Side-chain changes in a minibinder against a Paenibacillus larvae Arm DNA-binding domain-containing protein

The target was an Arm DNA-binding domain-containing protein from Paenibacillus larvae. Its site was a largely helical surface of aliphatic and aromatic side chains, interspersed with polar and charged ones.

Target sequence: MKGSIKKRGTKWSYIVDVGFDENGKRKQKTKSGFRTKAEAQAACNELINQINKGQYVEEKRMTLEEYLLLWLKDYAKPNMRQTSYDLREVLITKRIIPALGKYEIQKITPHQISKFYVELNEKGLSQEYNTVFIHFYALLLKER

Starting three-helix binder: EDEEEKEEKERIQRLVDLLLGLVYGADIPKKNPKKAIRAFARFVKKLEKAKNIKEMDEALDELEEAYLAAQ

Backbone model:
């Protein structure tokens, strides 16, 4: 748990190891743009202190299941009529979570969603459905 | 940071609406395939144009009504 300070041009940055991902690969947090070495060092020390105290909360990488269950509890139940909530709860728990629930939200790919849709459709997907689905998914999940 | 968290929540909310819409769309086609395709296309178009979560939920509600009518 050691940070590095580096100068880039006229500005300073830090790099700190903050743990490991699910594959055992090291994760690093980097922050740049500090005007002085002292500012970069102070920010780096604060992050290291949080890590050492077990208070560092990494940017969350929720699975789809975890998010959907929170969405049902915190958004859907308070904001929907009981009948609509019940229908959505069933479809989420019986159809969506079993197929996609284990994937991290940020790692879900268009291919995985397309495969899920094909499995739902008894007769396969028409070309019109596929075109519309791919376009929509690209717009919602990835914007450049 | 509050702005970044809000944007992430909205992006994930759009994913939820997409996934529910796909389940509704997949269950409709047998009764009237042309009507189901049009309902799903309208849903996708409305989500593409939606400016906020309320408009997204309204688009989903319309598709849900089509799903229930196909029962």
């Amino acid at each position: 748990m050691k940070g590095s300070i580096k100068k880039r041009g006229t500005k300073w940055s830090y790099i700190v190891d903050v743990g490991f991902d699910e594959n055992g690969k090291r994760k690093q947090k980097t922050k740049s743009g500090f005007r002085t070495k002292a500012e970069a060092q102070a920010a780096c020390n604060e992050l290291i202190n949080q890590i050492n105290k077990g208070q560092y909360v990494e940017e969350k990488r929720m699975t789809l299941e975890e998010y959907l269950l929170l969405w049902l509890k915190d958004y859907a139940k308070p904001n929907m009529r009981q009948t609509s909530y019940d229908l959505r709860e069933v479809l989420i728990t019986k159809r969506i979570i079993p197929a996609l629930g284990k994937y991290e939200i940020q790692k879900i790919t268009p291919h995985q969603i397309s495969k899920f849709y094909v499995e739902l459709n008894e007769k396969g997907l028409s070309q019109e459905y596929n075109t519309v689905f791919i376009h929509f998914y690209a717009l919602l999940l990835k914007e450049r | 940071e509050d702005e970044e968290e809000k944007e992430e929540k909205e992006r994930i909310q759009r994913l939820v609406d997409l996934l529910l819409g796909l389940v509704y769309g997949a269950d409709i086609p047998k009764k009237n395939p042309k009507k189901a395709i049009r309902a799903f296309a309208r849903f996708v178009k409305k989500l593409e144009k939606a400016k906020n979560i309320k408009e997204m939920d309204e688009a989903l509600d319309e598709l849900e009504e089509a799903y229930l009518a196909a029962q």

All structures were computed, and the effects on binding are estimates that have not been tested experimentally.

The first mutant, L19Y, changed a leucine in binder helix 1 that lay against target L64, I96 and F116. Relative to the starting design, predicted affinity decreased sharply. The binder could not be placed reliably, suggesting that this hydrophobic pocket did not accommodate a larger ring with a polar hydroxyl.

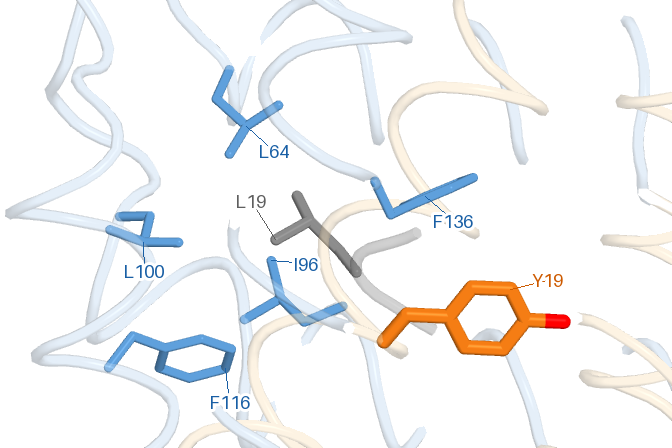
L19Y laid onto the earlier pose, with the old side chain gray, the new one orange and target residues, including L64, I96 and F116, blue. Each close-up shows one of several predicted models, with close polar atoms joined by dashes; the discussion ignores those that don't recur across predictions.

L60A shortened a helix 3 leucine that rested on target R88. It gave a severely compromised predicted affinity. Alanine only grazed R88, so the leucine's reach probably helped support this arginine, which also paired with binder D61 and E64.

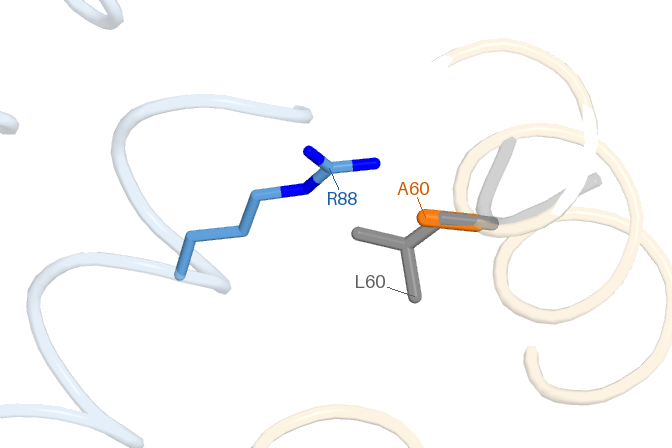
L60A beside target R88, with the old binder laid onto the new pose.

V16T altered a helix 1 valine nestled among target Y67, L68 and W71. The computed effect on binding was highly detrimental, and no dependable pose emerged. Threonine is about the size of valine, which pointed to its polarity as the likely cause.

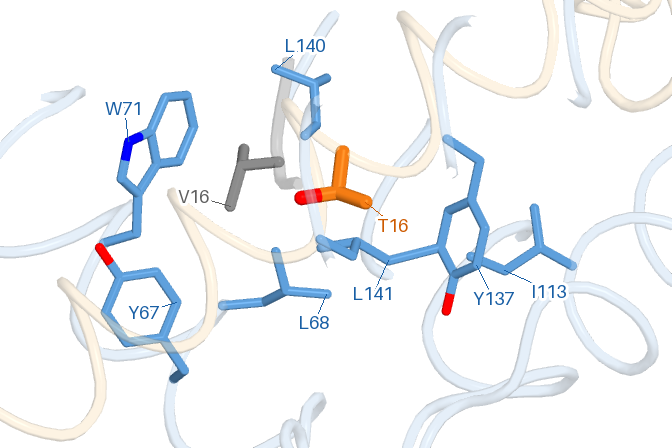
V16T laid onto the earlier pose, with target Y67, L68 and W71.

L15V/K30V combined two helix 1 changes, at a leucine touching target L141 and a lysine with no regular partner. Incorporating them was predicted to reduce affinity greatly. The binding mode became uncertain. Valine's shorter reach and lower helix propensity may have contributed, but the changes were not separated.

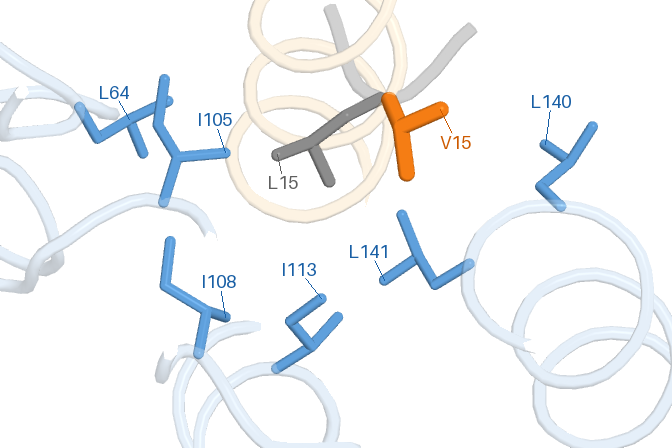
L15V laid onto the earlier pose, with target I105, L140 and L141.

K9E reversed the charge of a helix 1 residue that made no lasting target contact. Modelled binding worsened markedly, and the complex was poorly defined. The contacts did not explain this result.

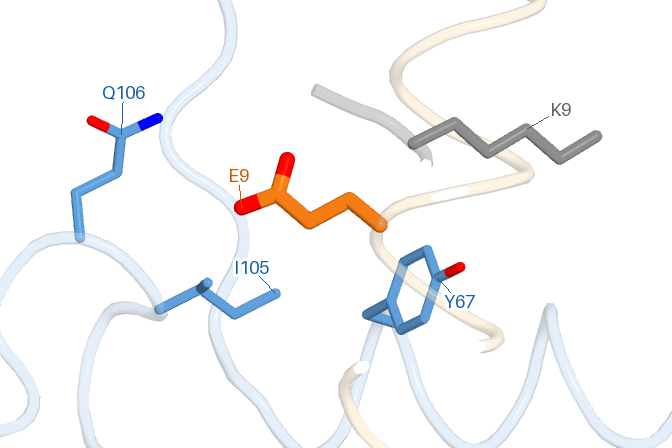
K9E laid onto the earlier pose, with target Y67, I105 and Q106.

Y24F/L47M replaced a helix 1 tyrosine lying on target L87 and L91, and a helix 2 leucine without a consistent target contact. Against the starting design, still the best design so far, expected affinity fell steeply. No reliable pose remained to show whether the missing hydroxyl or altered packing within the binder was responsible.

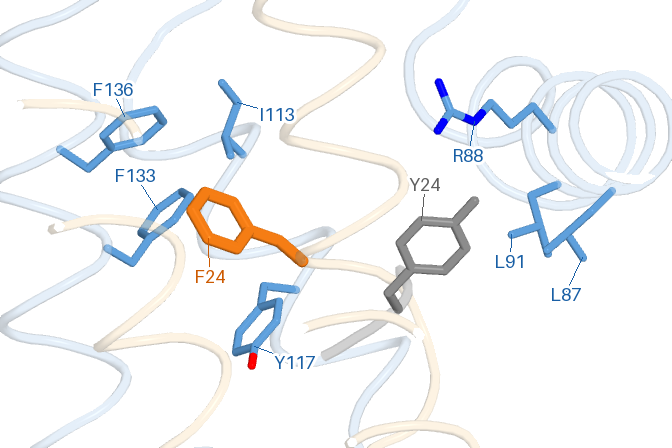
Y24F laid onto the earlier pose, with target L87, R88 and L91.

L22H/L47I changed the same helix 2 leucine along with helix 1 L22, which contacted target Y117 and F133. The pair left predicted affinity badly compromised and the binder's placement unresolved. Polar histidine may have suited the aromatic patch poorly, although L47I could also have contributed.

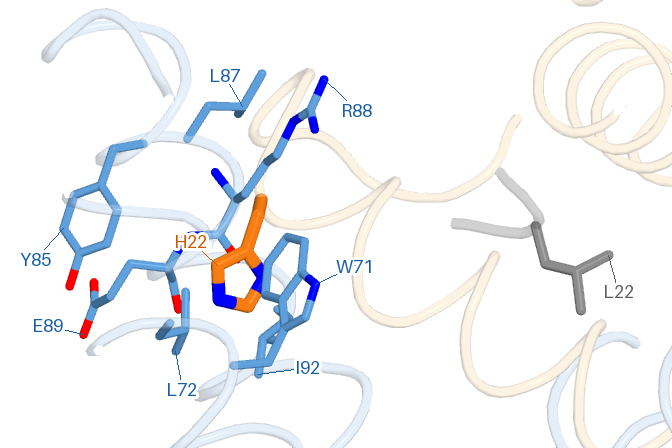
L22H laid onto the earlier pose, with target W71, L87, R88 and I92.

L22E changed that aromatic-facing leucine alone. Its predicted effect was strongly unfavorable, again without a trustworthy pose. The cost of burying a carboxylate among hydrophobic groups was a plausible reason.

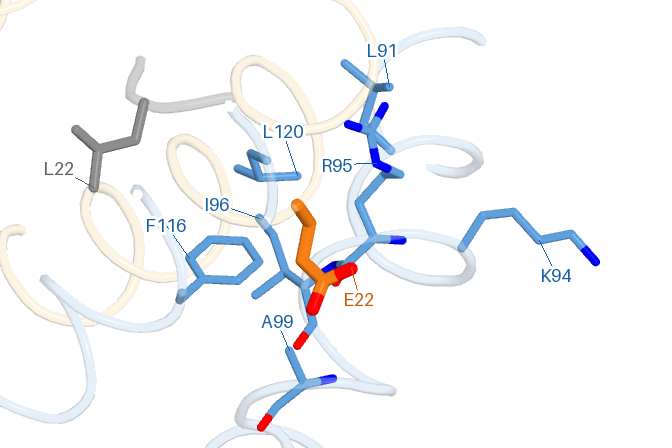
L22E laid onto the earlier pose, with target R95, F116 and L120.

R14M/K30E replaced two basic helix 1 residues, neither in steady contact with the target. Incorporating them boosted predicted affinity, and both were carried forward. M14 now met target F136, while E30 remained without a partner. Binder L20 exchanged target W71 for L91, and binder Y67 lost target L87. The added nonpolar contact may have helped, as may the shift in charge.

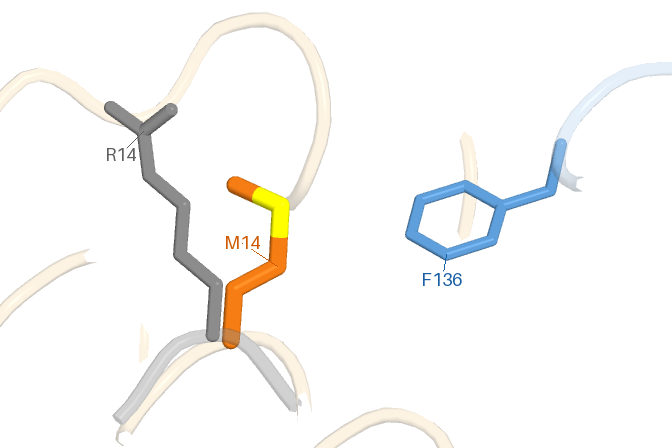
R14M beside target F136, with the old binder laid onto the new pose.

E64Q neutralized a helix 3 glutamate that hydrogen-bonded to target S84, lay against S84 and L87, and formed a salt bridge with R88. Binding was predicted to be far worse. Glutamine kept only the L87 contact, and contacts also shifted along helix 1. Since the two side chains are similar in size, the carboxylate was probably what mattered.

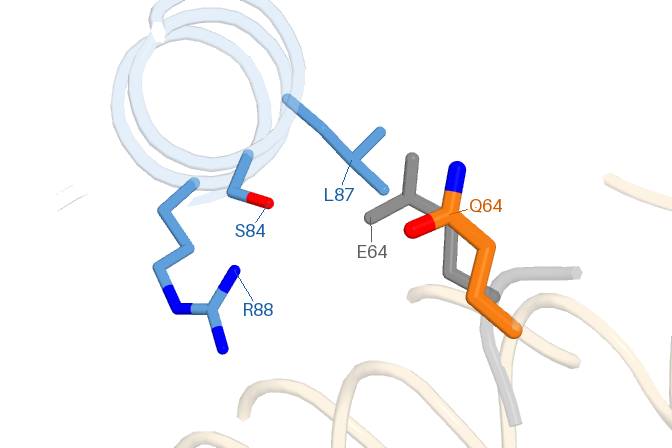
E64Q with target S84, L87 and R88.

I12M/L18V altered helix 1 residues that touched target Y67 and I105, and F136 and L140, respectively. Relative to the best design so far, computed affinity was roughly maintained, and the changes were not retained. M12 kept the same partners, V18 contacted target Y137 instead, and binder L19 lost target L100. These positions apparently allowed some variation in hydrophobic shape.

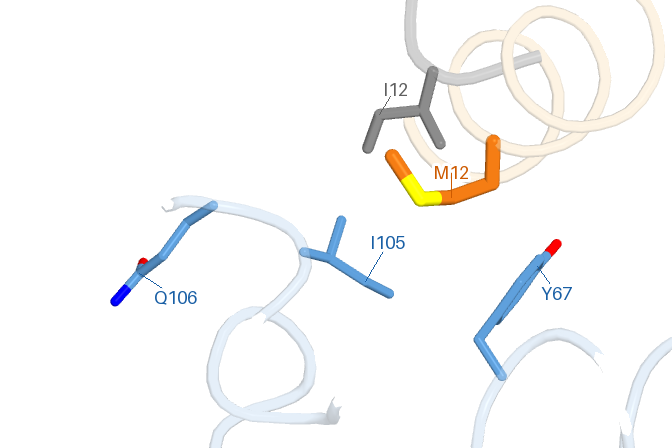
I12M with target Y67, I105 and Q106.

D2S/P29Y replaced a loop aspartate that brushed target K31 and S32, and a helix 1 proline lacking any stable target contact. The pair gave a greatly improved predicted affinity and was carried forward. S2 had no regular partner, whereas Y29 lay against target L125, S126 and Y129 and hydrogen-bonded to the S126 backbone. Binder L22, A36 and Y67 also gained contacts with target F116, Y129 and L87, respectively. Tyrosine, offering both a ring and a hydroxyl, probably extended the interface, although it was not introduced alone.

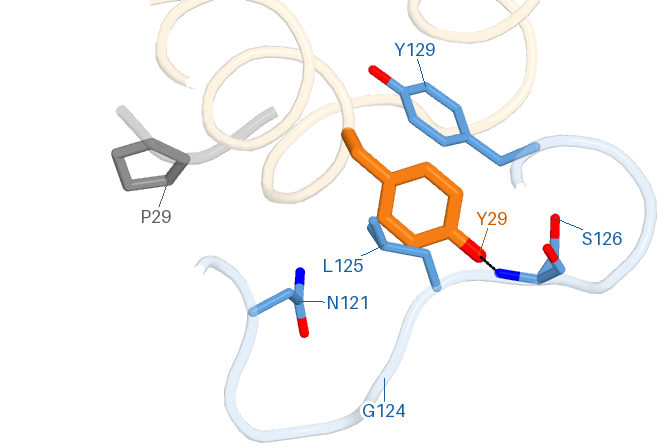
P29Y with target L125, S126 and Y129, the old binder laid onto the new pose.

E48P/E64A removed two glutamates. In helix 2, E48 hydrogen-bonded to target H135 and touched L139, while binder E64 engaged target S84, L87 and R88. The modelled effect was severely detrimental, leaving no credible pose. Proline may have disrupted the helix, and alanine, like glutamine before it, could not supply a salt bridge.

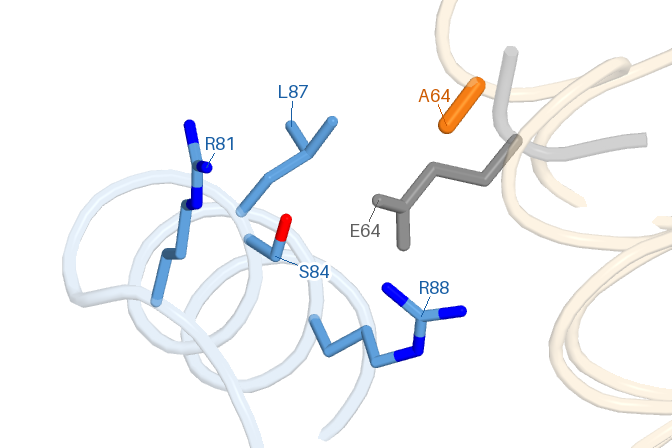
E64A with target R81, S84, L87 and R88.

Q13H changed a helix 1 glutamine that leaned on target W71 and hydrogen-bonded to it. Incorporating histidine raised expected affinity, making this the best design so far. H13 lacked the hydrogen bond but contacted both target W71 and Y75, suggesting that a flat ring suited this aromatic pair better than an amide.

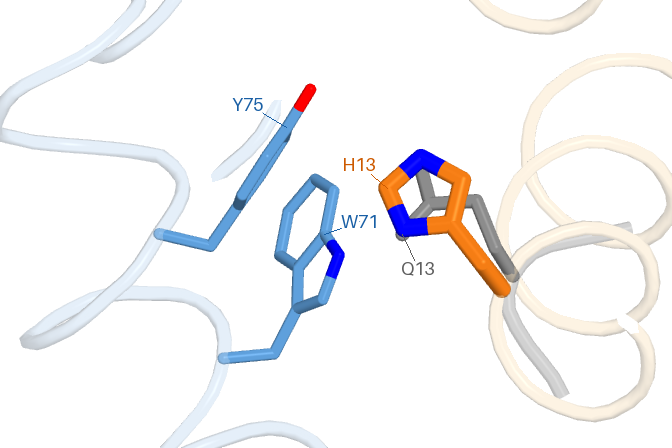
Q13H with target W71 and Y75.

Y29V/L60Q replaced the tyrosine on target L125, S126 and Y129, and the leucine on target R88. Predicted binding worsened greatly. V29 made no persistent contact, Q60 scarcely reached R88, and binder L19 and L22 lost some packing. Both changes probably contributed, consistent with the poorer results for proline at 29 and alanine at 60.

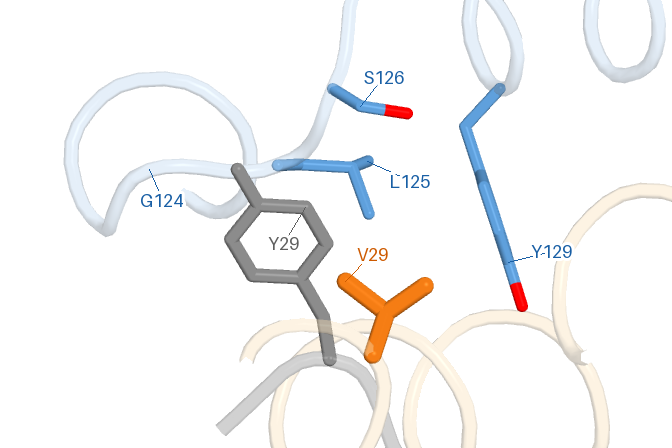
Y29V with target G124, L125, S126 and Y129.

V16E/E65R changed the valine among target Y67, L68 and W71, and a helix 3 glutamate paired with target R81. Compared with the best design so far, predicted affinity decreased. E16 kept the valine's neighbors, but R65 lost the salt bridge. Either that loss or polarity at position 16 could have been responsible. The contacts did not explain why the penalty was milder than for V16T, which was made in an earlier design.

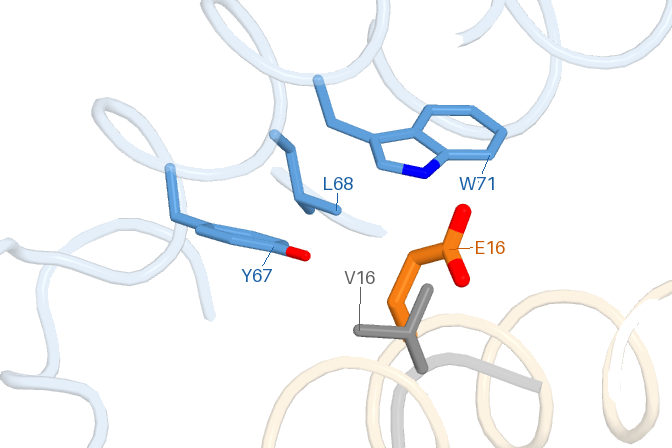
V16E with target Y67, L68 and W71.

L22Y/I37H replaced the leucine now surrounded by target F116, Y117, F133 and F136, and a helix 2 isoleucine on target E128 and Y129. Together they compromised predicted affinity. Y22 retained only Y117 and F133. H37 formed hydrogen bonds to target E128 and Y129, but binder G25 lost its bond to Y129, and binder Y29 lost its S126 bond and Y129 packing. The new interactions seemingly failed to offset those displaced.

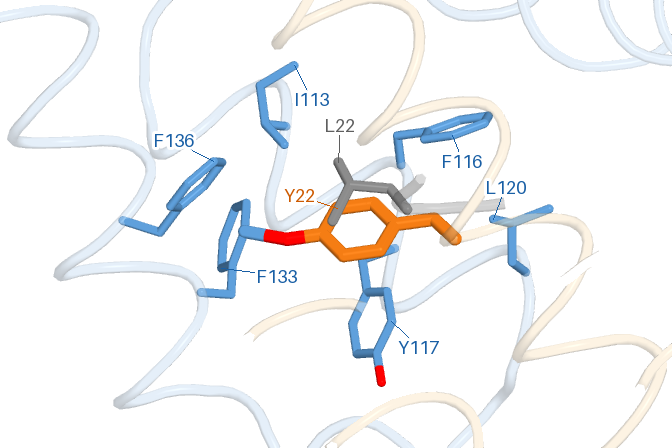
L22Y with target F116, Y117, F133 and F136.

The best design overall carried D2S/Q13H/R14M/P29Y/K30E. It had a confidently modelled interface and was predicted to bind far better than the start.

Final sequence: ESEEEKEEKERIHMLVDLLLGLVYGADIYEKNPKKAIRAFARFVKKLEKAKNIKEMDEALDELEEAYLAAQ

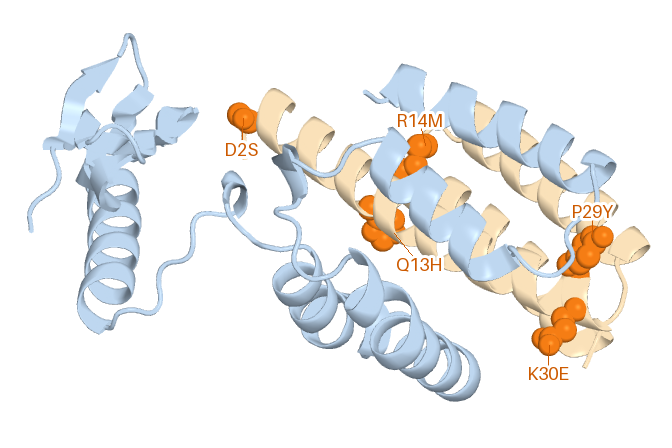
The final complex, with the target pale blue, the binder pale orange and side chains differing from the start as orange spheres.

Taken together, the predictions favored a hydrophobic face on binder helix 1, with valine at 16 and leucine at 19 and 22, alongside L20 and V23, which were not varied. Positions 12 and 18 tolerated a pair of nonpolar replacements. Around this face, they favored rings: histidine at 13 against target W71 and Y75, and, on the evidence of paired changes, tyrosine at 29 against target L125, S126 and Y129. Methionine at 14 and glutamate at 30 were favored together. On helix 3, the preferred partners for target R88 were leucine at 60 and a negatively charged side chain at 64.

The predictions argued against polar or bulkier residues in the central hydrophobic face, shortening L60, neutralizing E64 and, for unclear reasons, reversing the charge of K9. They also supported keeping binder L15, Y24, I37, L47, E48 and E65, though less firmly, since each was changed only in combination.